# Side-chain substitutions in a minibinder for a YbhB/YbcL family protein

The target is a YbhB/YbcL family Raf kinase inhibitor-like protein.

Target sequence: MTLELKSAAFTPGSDIPKKFTCDGPDVSPALSWSELPANTQSISLIMDDPDAPAGTWVHWVLYDLPATMRELPENVPKDRELKNSARQGSNDFGRIGYGGPCPPPGRAHRYFFKLYALDAKTNLGPGATKAELERAMKGHILAQGELMGRYKR

Starting minibinder sequence: MKVEDLKVGKWQKAELYDEDEKKNVDGTVFKHINDKGKPIFLLEFDGKRQFAYSEEELKKYLIKII

The predicted pose of the binder on its target:
Amino acid sequence: MTLELKSAAFTPGSDIPKKFTCDGPDVSPALSWSELPANTQSISLIMDDPDAPAGTWVHWVLYDLPATMRELPENVPKDRELKNSARQGSNDFGRIGYGGPCPPPGRAHRYFFKLYALDAKTNLGPGATKAELERAMKGHILAQGELMGRYKR
Amino acid sequence: MKVEDLKVGKWQKAELYDEDEKKNVDGTVFKHINDKGKPIFLLEFDGKRQFAYSEEELKKYLIKII
């Protein structure tokens, strides 16, 4: 039930490089993951920050990735639908796709990339929220993994 | 200016106060409401991003909605 999720850009628990934050180009980091269960039909990803002052801040909602994928490249386009037919939802910056760490100056926040192997496609339209994706995933999760990085300004 | 006039979940054009440069600049403002009903505001101008975590704090930087 547990997947390994990693990035070549930072080790688990370490700082997310400025490149992937609002202090740089604000592009998504490359991600890779371990082998999925054989009956996986789609892959979903949620990135969020539970340490934000007003509660969890959603940075990235991505769903219906092909089950054959083992990685995402750096700088996934901020499009509602990707070339592989995966779709991206709304983040809490009011935008589609990846929005990088941008915490208030002070203590580091923890940013969690969460990957889910599903036994079905969600069939959600583009622009779904985290809550809508979580509802669609309920009862369909075959395996999941997470990667945590830190960032402070 | 009325903070209540900000639409939730939409970026709106605004005149903002840049405290570092001590001048007004054109930019955008965004209102987000979290699961607890608490508002958070983002302000973007001149390649910068700034948060305000209350209406009182926002009023220091939001001059008017354009």

Nothing here has been measured: every structure and every effect on binding is a model's prediction.

## N34S/L42V

The N34S/L42V mutant comes out ahead of the starting design in the prediction. The starting design cannot be placed reliably on the target, whereas the mutant rests Ser34, on its second strand, against target Ala54 and hydrogen-bonds to that residue's backbone. Val42, on the third strand, lies against target Trp57. Smaller side chains may let the binder's sheet approach more closely, although the two effects cannot be separated. This mutant becomes the baseline.

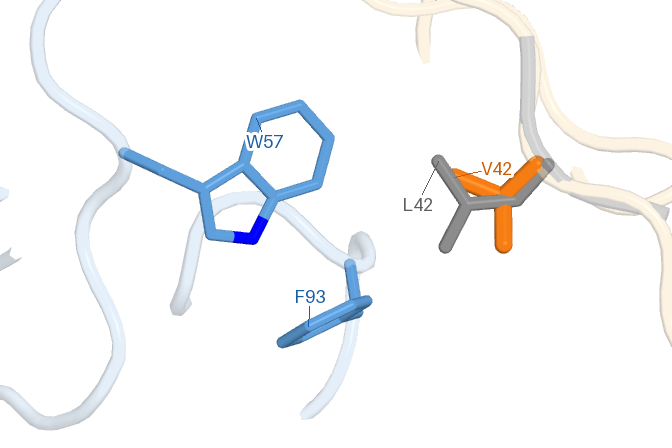
L42V beside target Trp57 and Phe93, with the old side chain in gray, the new one in orange and target residues in blue. Here and below, any dashes link polar atoms that lie close in one sampled model; the description keeps to bonds found in a majority of the models.

## R49P/F51Y

Computed binding goes down sharply with R49P/F51Y. In the baseline's fourth strand, Arg49 touches target Cys22, Phe93 and Cys102 and makes a backbone hydrogen bond to target Arg153, while Phe51 meets target Trp57, Phe93 and Cys102. The mutant has no dependable binding mode. Proline could distort the strand, or the tyrosine hydroxyl could sit poorly among nonpolar groups. Neither substitution is kept.

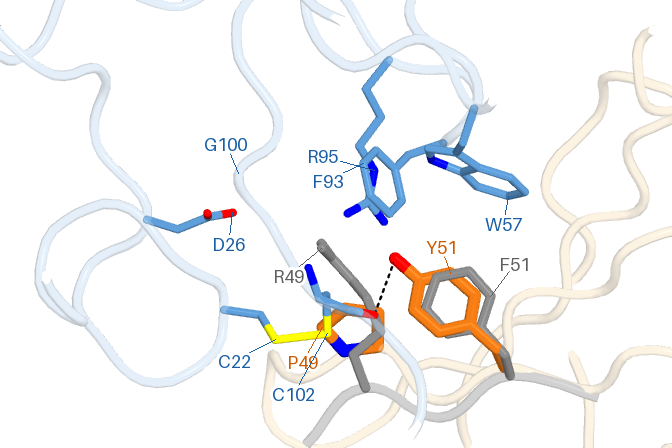
R49P/F51Y with target residues including Trp57, Phe93, Arg95 and Cys102.

## E44D

The E44D mutant is predicted to bind much more weakly. Glu44, on the binder's third strand, forms a salt bridge with target Arg95, and with aspartate the model no longer settles on an arrangement of the complex. Since the charge is unchanged, the shorter reach is the likely problem. Glu44 stays.

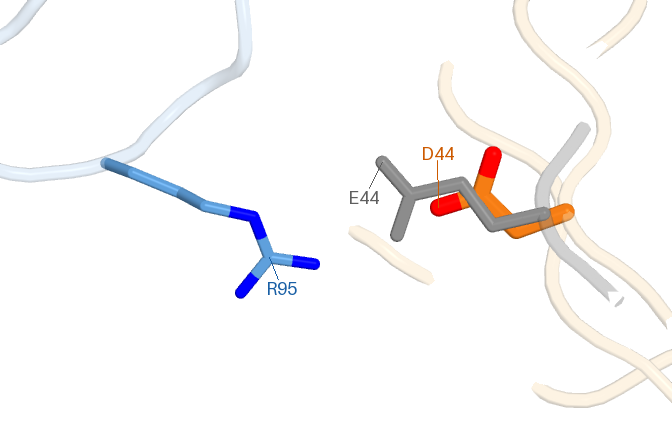
E44D next to target Arg95.

## R49M

R49M leaves computed binding essentially unchanged. Methionine preserves the packing against target Cys22, Phe93 and Cys102 and the backbone hydrogen bond to target Arg153. It also removes a positive charge near target Arg95, to no evident benefit. In this setting, the long nonpolar stretch of the side chain seems to matter more than its tip. The baseline retains Arg49.

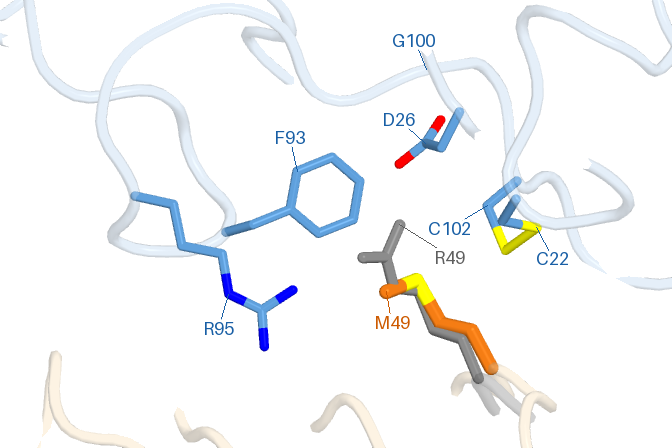
R49M among target residues including Cys22, Phe93, Arg95 and Cys102.

## I40V

With I40V, the design is expected to be a far stronger binder. Ile40, on the third strand, touches target Ala54 and Trp57, whereas valine, one methyl group smaller, touches only Trp57. The contacts alone do not explain the gain, though trimming the side chain may relieve crowding while keeping a branched residue well suited to a strand. Val40 joins the baseline.

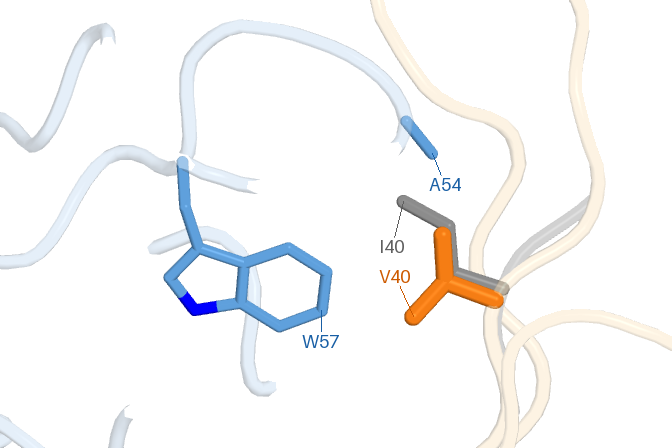
I40V with target Ala54 and Trp57.

## Y53L

The Y53L mutant falls behind the baseline in the prediction. The binder's Tyr53, in a loop, lies against target Pro53 and Pro104, but leucine reaches only Pro53. A new contact between binder Asp35 and target Gly55 does not make up the difference. Aromatic rings pack well against prolines, and tyrosine's broad face probably helps it span both. Tyr53 is retained.

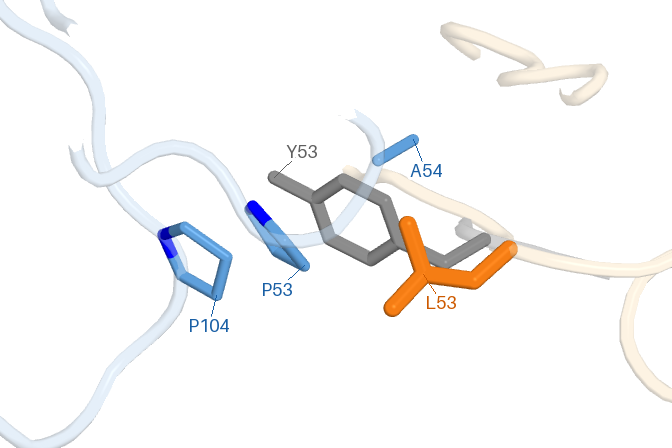
Y53L near target Pro53, Ala54 and Pro104.

## F51L

Computed binding goes up with F51L. Leucine keeps the fourth strand's contacts with target Trp57 and Phe93 but gives up the one with target Cys102. Elsewhere, binder Trp11 moves its hydrogen bond from the backbone of target Phe93 to that of Gly94, and binder Asp35 meets target Gly55. Binder Arg49 is no longer close to the like charge of target Arg95 and loses its backbone bond to target Arg153. A more compact nonpolar side chain may let the whole binder seat better. Leu51 is carried forward.

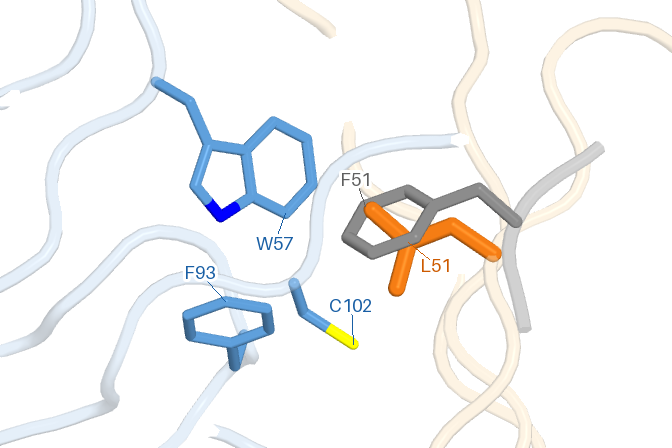
F51L with target Trp57, Phe93 and Cys102.

## L51K

L51K is expected to make a much weaker binder. Like leucine, lysine lies against target Trp57 and Phe93, and it also touches target Cys102 and hydrogen-bonds to its backbone. Binder His32 gains a hydrogen bond to target Asp92 but leaves Trp57, binder Asp35 gains contacts with target Thr56, and binder Arg49 leaves Cys102. The new polar bonds probably cannot repay the cost of placing a charge beside aromatic rings. Leu51 stays.

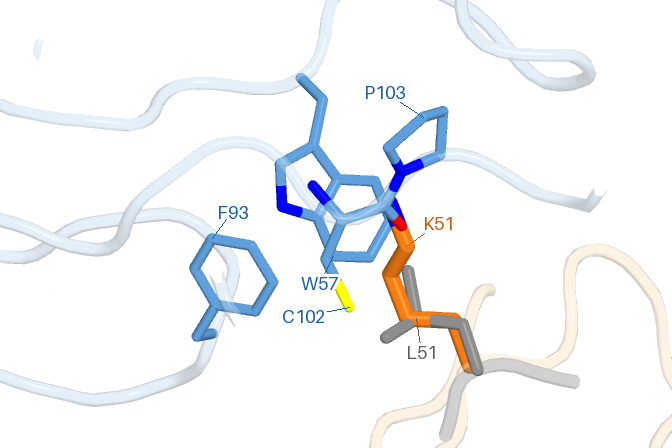
L51K alongside target Trp57, Phe93, Cys102 and Pro103.

## F30M/H32F

The prediction puts F30M/H32F far behind. Both positions lie on the binder's second strand, where Phe30 covers target Phe93 and Gly94, and His32 touches target Trp57 and Asp92. The mutant cannot be positioned with confidence. Losing a flat ring over the glycine could be responsible, as could placing a wholly nonpolar ring beside the aspartate. The baseline is unchanged.

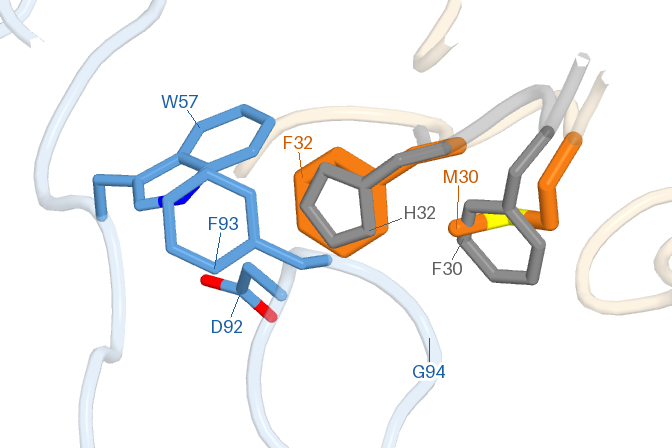
F30M/H32F with target Trp57, Asp92, Phe93 and Gly94.

## H32F/D35E

Computed binding drops steeply for H32F/D35E. Phe32 touches target Trp57 and Asp92, as histidine does. In the neighboring binder loop, Glu35 reproduces aspartate's contact with target Gly55 and its hydrogen bond to the backbone of target Thr56. Binder Lys36 shifts from Gly55 to target Ala54 and the Pro53 backbone, while binder Lys38 loses Ala54. These modest changes do not readily explain so large a loss. H32F is suspect because it also appears in F30M/H32F, but it is not isolated in either mutant. Both substitutions are discarded.

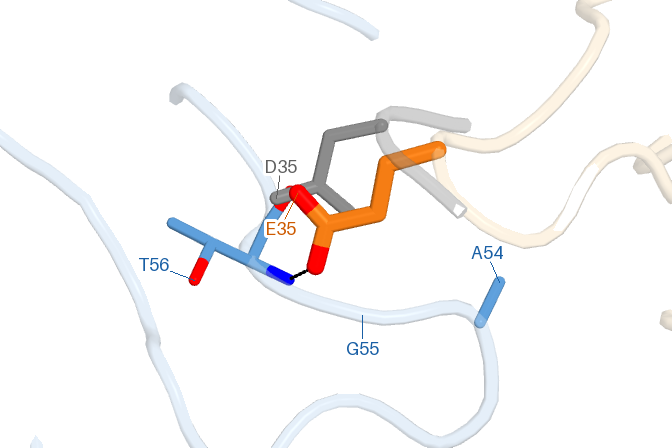
D35E beside target Ala54, Gly55 and Thr56.

## H32K/L51F

The H32K/L51F mutant is predicted to bind more weakly than the baseline. Lys32 keeps histidine's contacts and adds a salt bridge to target Asp92, while Phe51 regains target Cys102. However, binder Trp11 returns its hydrogen bond to the backbone of target Phe93, and binder Asp35 loses target Gly55 and Thr56. Binder Arg49 touches target Cys22 and again approaches the like charge of target Arg95. Much of this reverses the changes seen with F51L, so phenylalanine may account for the decline. Neither substitution is adopted.

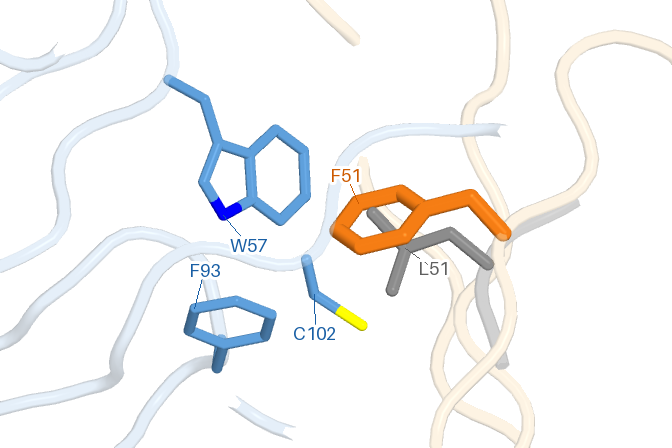
L51F with target Trp57, Phe93 and Cys102.

## T28E/K31L

T28E/K31L is predicted to bind more tightly. Thr28, on the second strand, only grazes target Arg95, whereas the longer, negatively charged glutamate forms a salt bridge with it. Binder position 31 makes no lasting target contact as either lysine or leucine. The salt bridge is the more obvious explanation, but an indirect contribution from Leu31 cannot be excluded. Both substitutions enter the baseline.

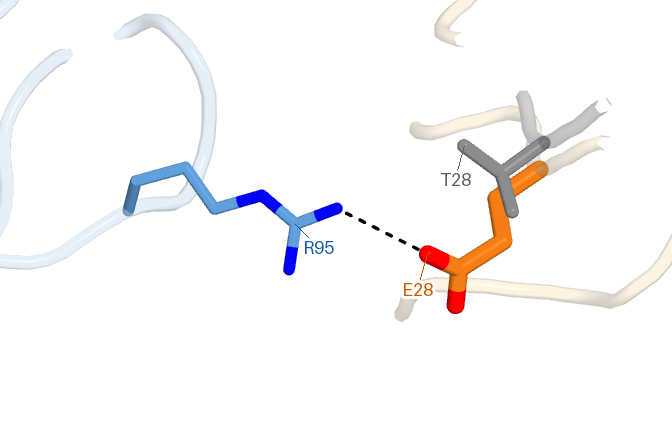
T28E next to target Arg95.

## H32R/L51F

The H32R/L51F mutant comes out well behind in the prediction. Arg32 keeps histidine's contacts and forms a salt bridge with target Asp92, and Phe51 again reaches target Cys102. Binder Trp11 switches from the backbone of target Gly94 to that of Phe93, and binder Arg49 picks up target Cys22. Meanwhile, binder Asp35 loses its hydrogen bond to target Thr56, and binder Val42 loses Phe93. The two bulkier side chains may hold the binder's sheet in a poorer position, outweighing the charge pairing. His32 and Leu51 remain.

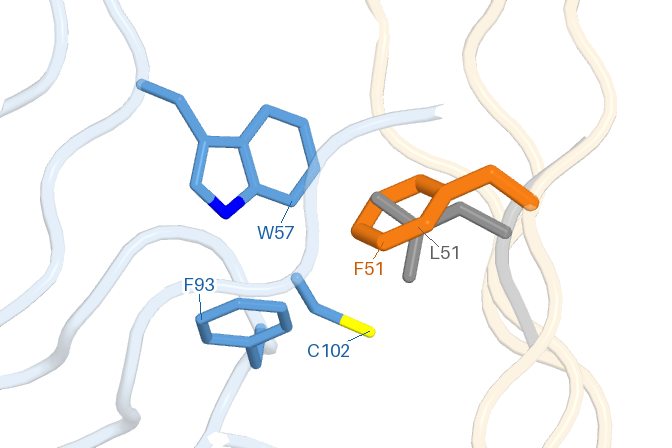
L51F among target Trp57, Phe93 and Cys102.

## E44L

With E44L, computed binding goes down by a wide margin. Leucine cannot replace glutamate's salt bridge and merely brushes target Arg95. Binder Trp11 gains packing against target Gly94, and binder Arg49 a hydrogen bond to the backbone of target Gly100, but these do not compensate. Together with E44D, this suggests that the position needs both a negative charge and sufficient length. The baseline keeps Glu44.

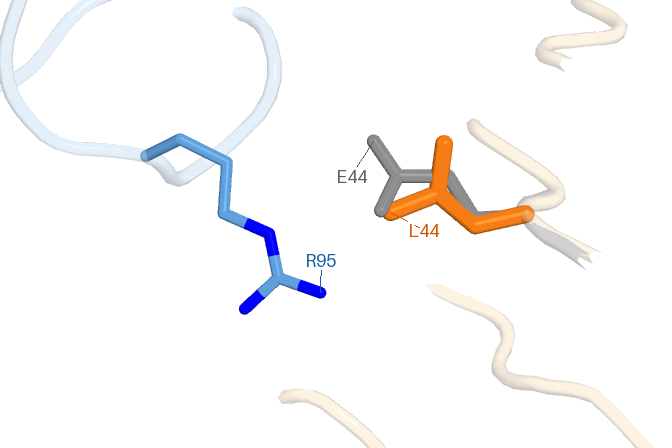
E44L with target Arg95.

## L51F

On its own, L51F is expected to give a weaker binder. Phenylalanine adds target Cys102 to leucine's contacts, but binder Val42 loses target Phe93, and binder Arg49 loses the salt bridge it makes with target Asp26 in this baseline. Binder Trp11 again trades the Gly94 backbone for that of Phe93. The larger ring apparently disturbs its neighbors. H32R/L51F fares worse still against the same baseline, which suggests that Arg32 carries a cost of its own. Leu51 is kept.

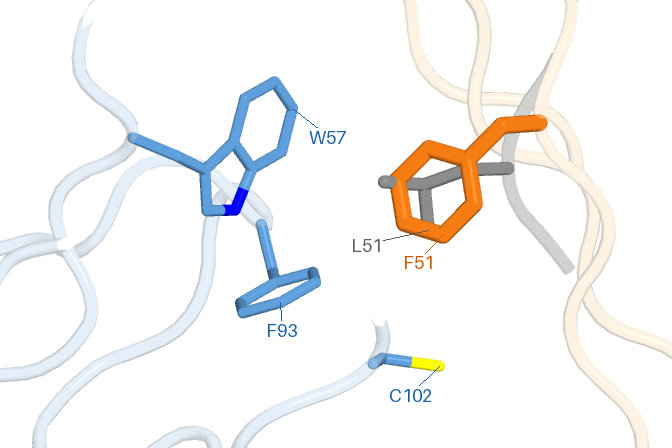
The single substitution L51F with target Trp57, Phe93 and Cys102.

## K36E

The K36E mutant is about level with the baseline in the prediction. Lys36, in a binder loop, rests on target Gly55, while glutamate only skims target Ala54 and Gly55. Binder Asp35 also loses its hydrogen bond to the target Thr56 backbone. The charge reversal is probably tolerated because this stretch of the target is uncharged. Lys36 stays.

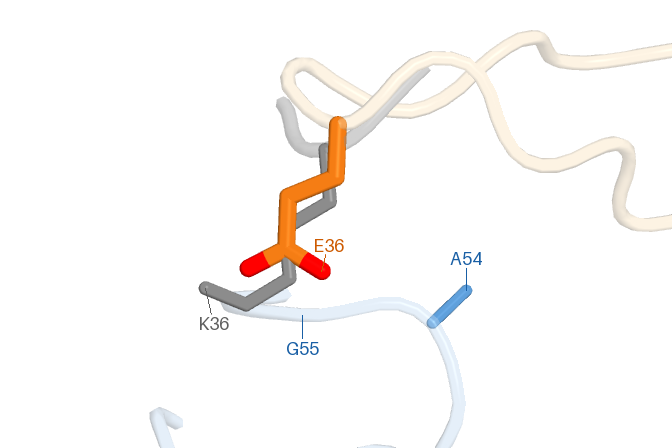
K36E near target Ala54 and Gly55.

## The resulting design

The best design carries T28E/K31L/N34S/I40V/L42V/F51L. It comes out far ahead of the starting design in the prediction, and its interface is modelled with confidence.

Final sequence: MKVEDLKVGKWQKAELYDEDEKKNVDGEVFLHISDKGKPVFVLEFDGKRQLAYSEEELKKYLIKII

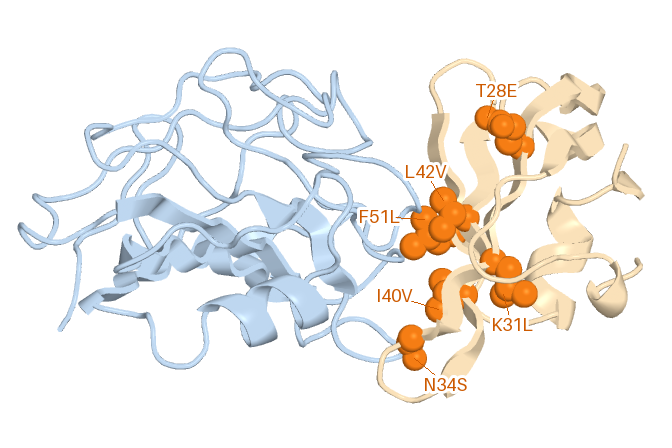
The whole final complex, with the target in pale blue, the binder in pale orange and side chains that differ from the start as orange spheres.

## What the predictions favor

Against target Trp57 and Phe93, the predictions favor compact nonpolar side chains, supplied by binder Val40, Val42 and Leu51. Isoleucine at 40 and phenylalanine or lysine at 51 make more contacts yet are predicted to bind more weakly.

Target Arg95 calls for acidic partners with enough reach. Binder Glu44 is best neither shortened nor made nonpolar, and Glu28 adds a further salt bridge, although its benefit is seen only together with K31L.

Rings occupy the surrounding sites. Binder Tyr53 spans target Pro53 and Pro104 and is favored over leucine, while binder Phe30 and Trp11 engage the target's Phe93–Arg95 loop. Binder His32, beside target Trp57 and Asp92, is worth keeping: every mutant replacing it falls behind, even with a salt bridge, though each also carries another substitution.

Binder Ser34 and Asp35 offer short polar side chains to the target's Ala54–Thr56 loop. There is more freedom at binder position 36, which tolerates glutamate, and at 49, where methionine matches arginine in an earlier baseline, though R49P/F51Y is a combination to avoid. Overall, the predictions favor a close, uncrowded fit over the target's aromatic residues and long acidic side chains at its Arg95.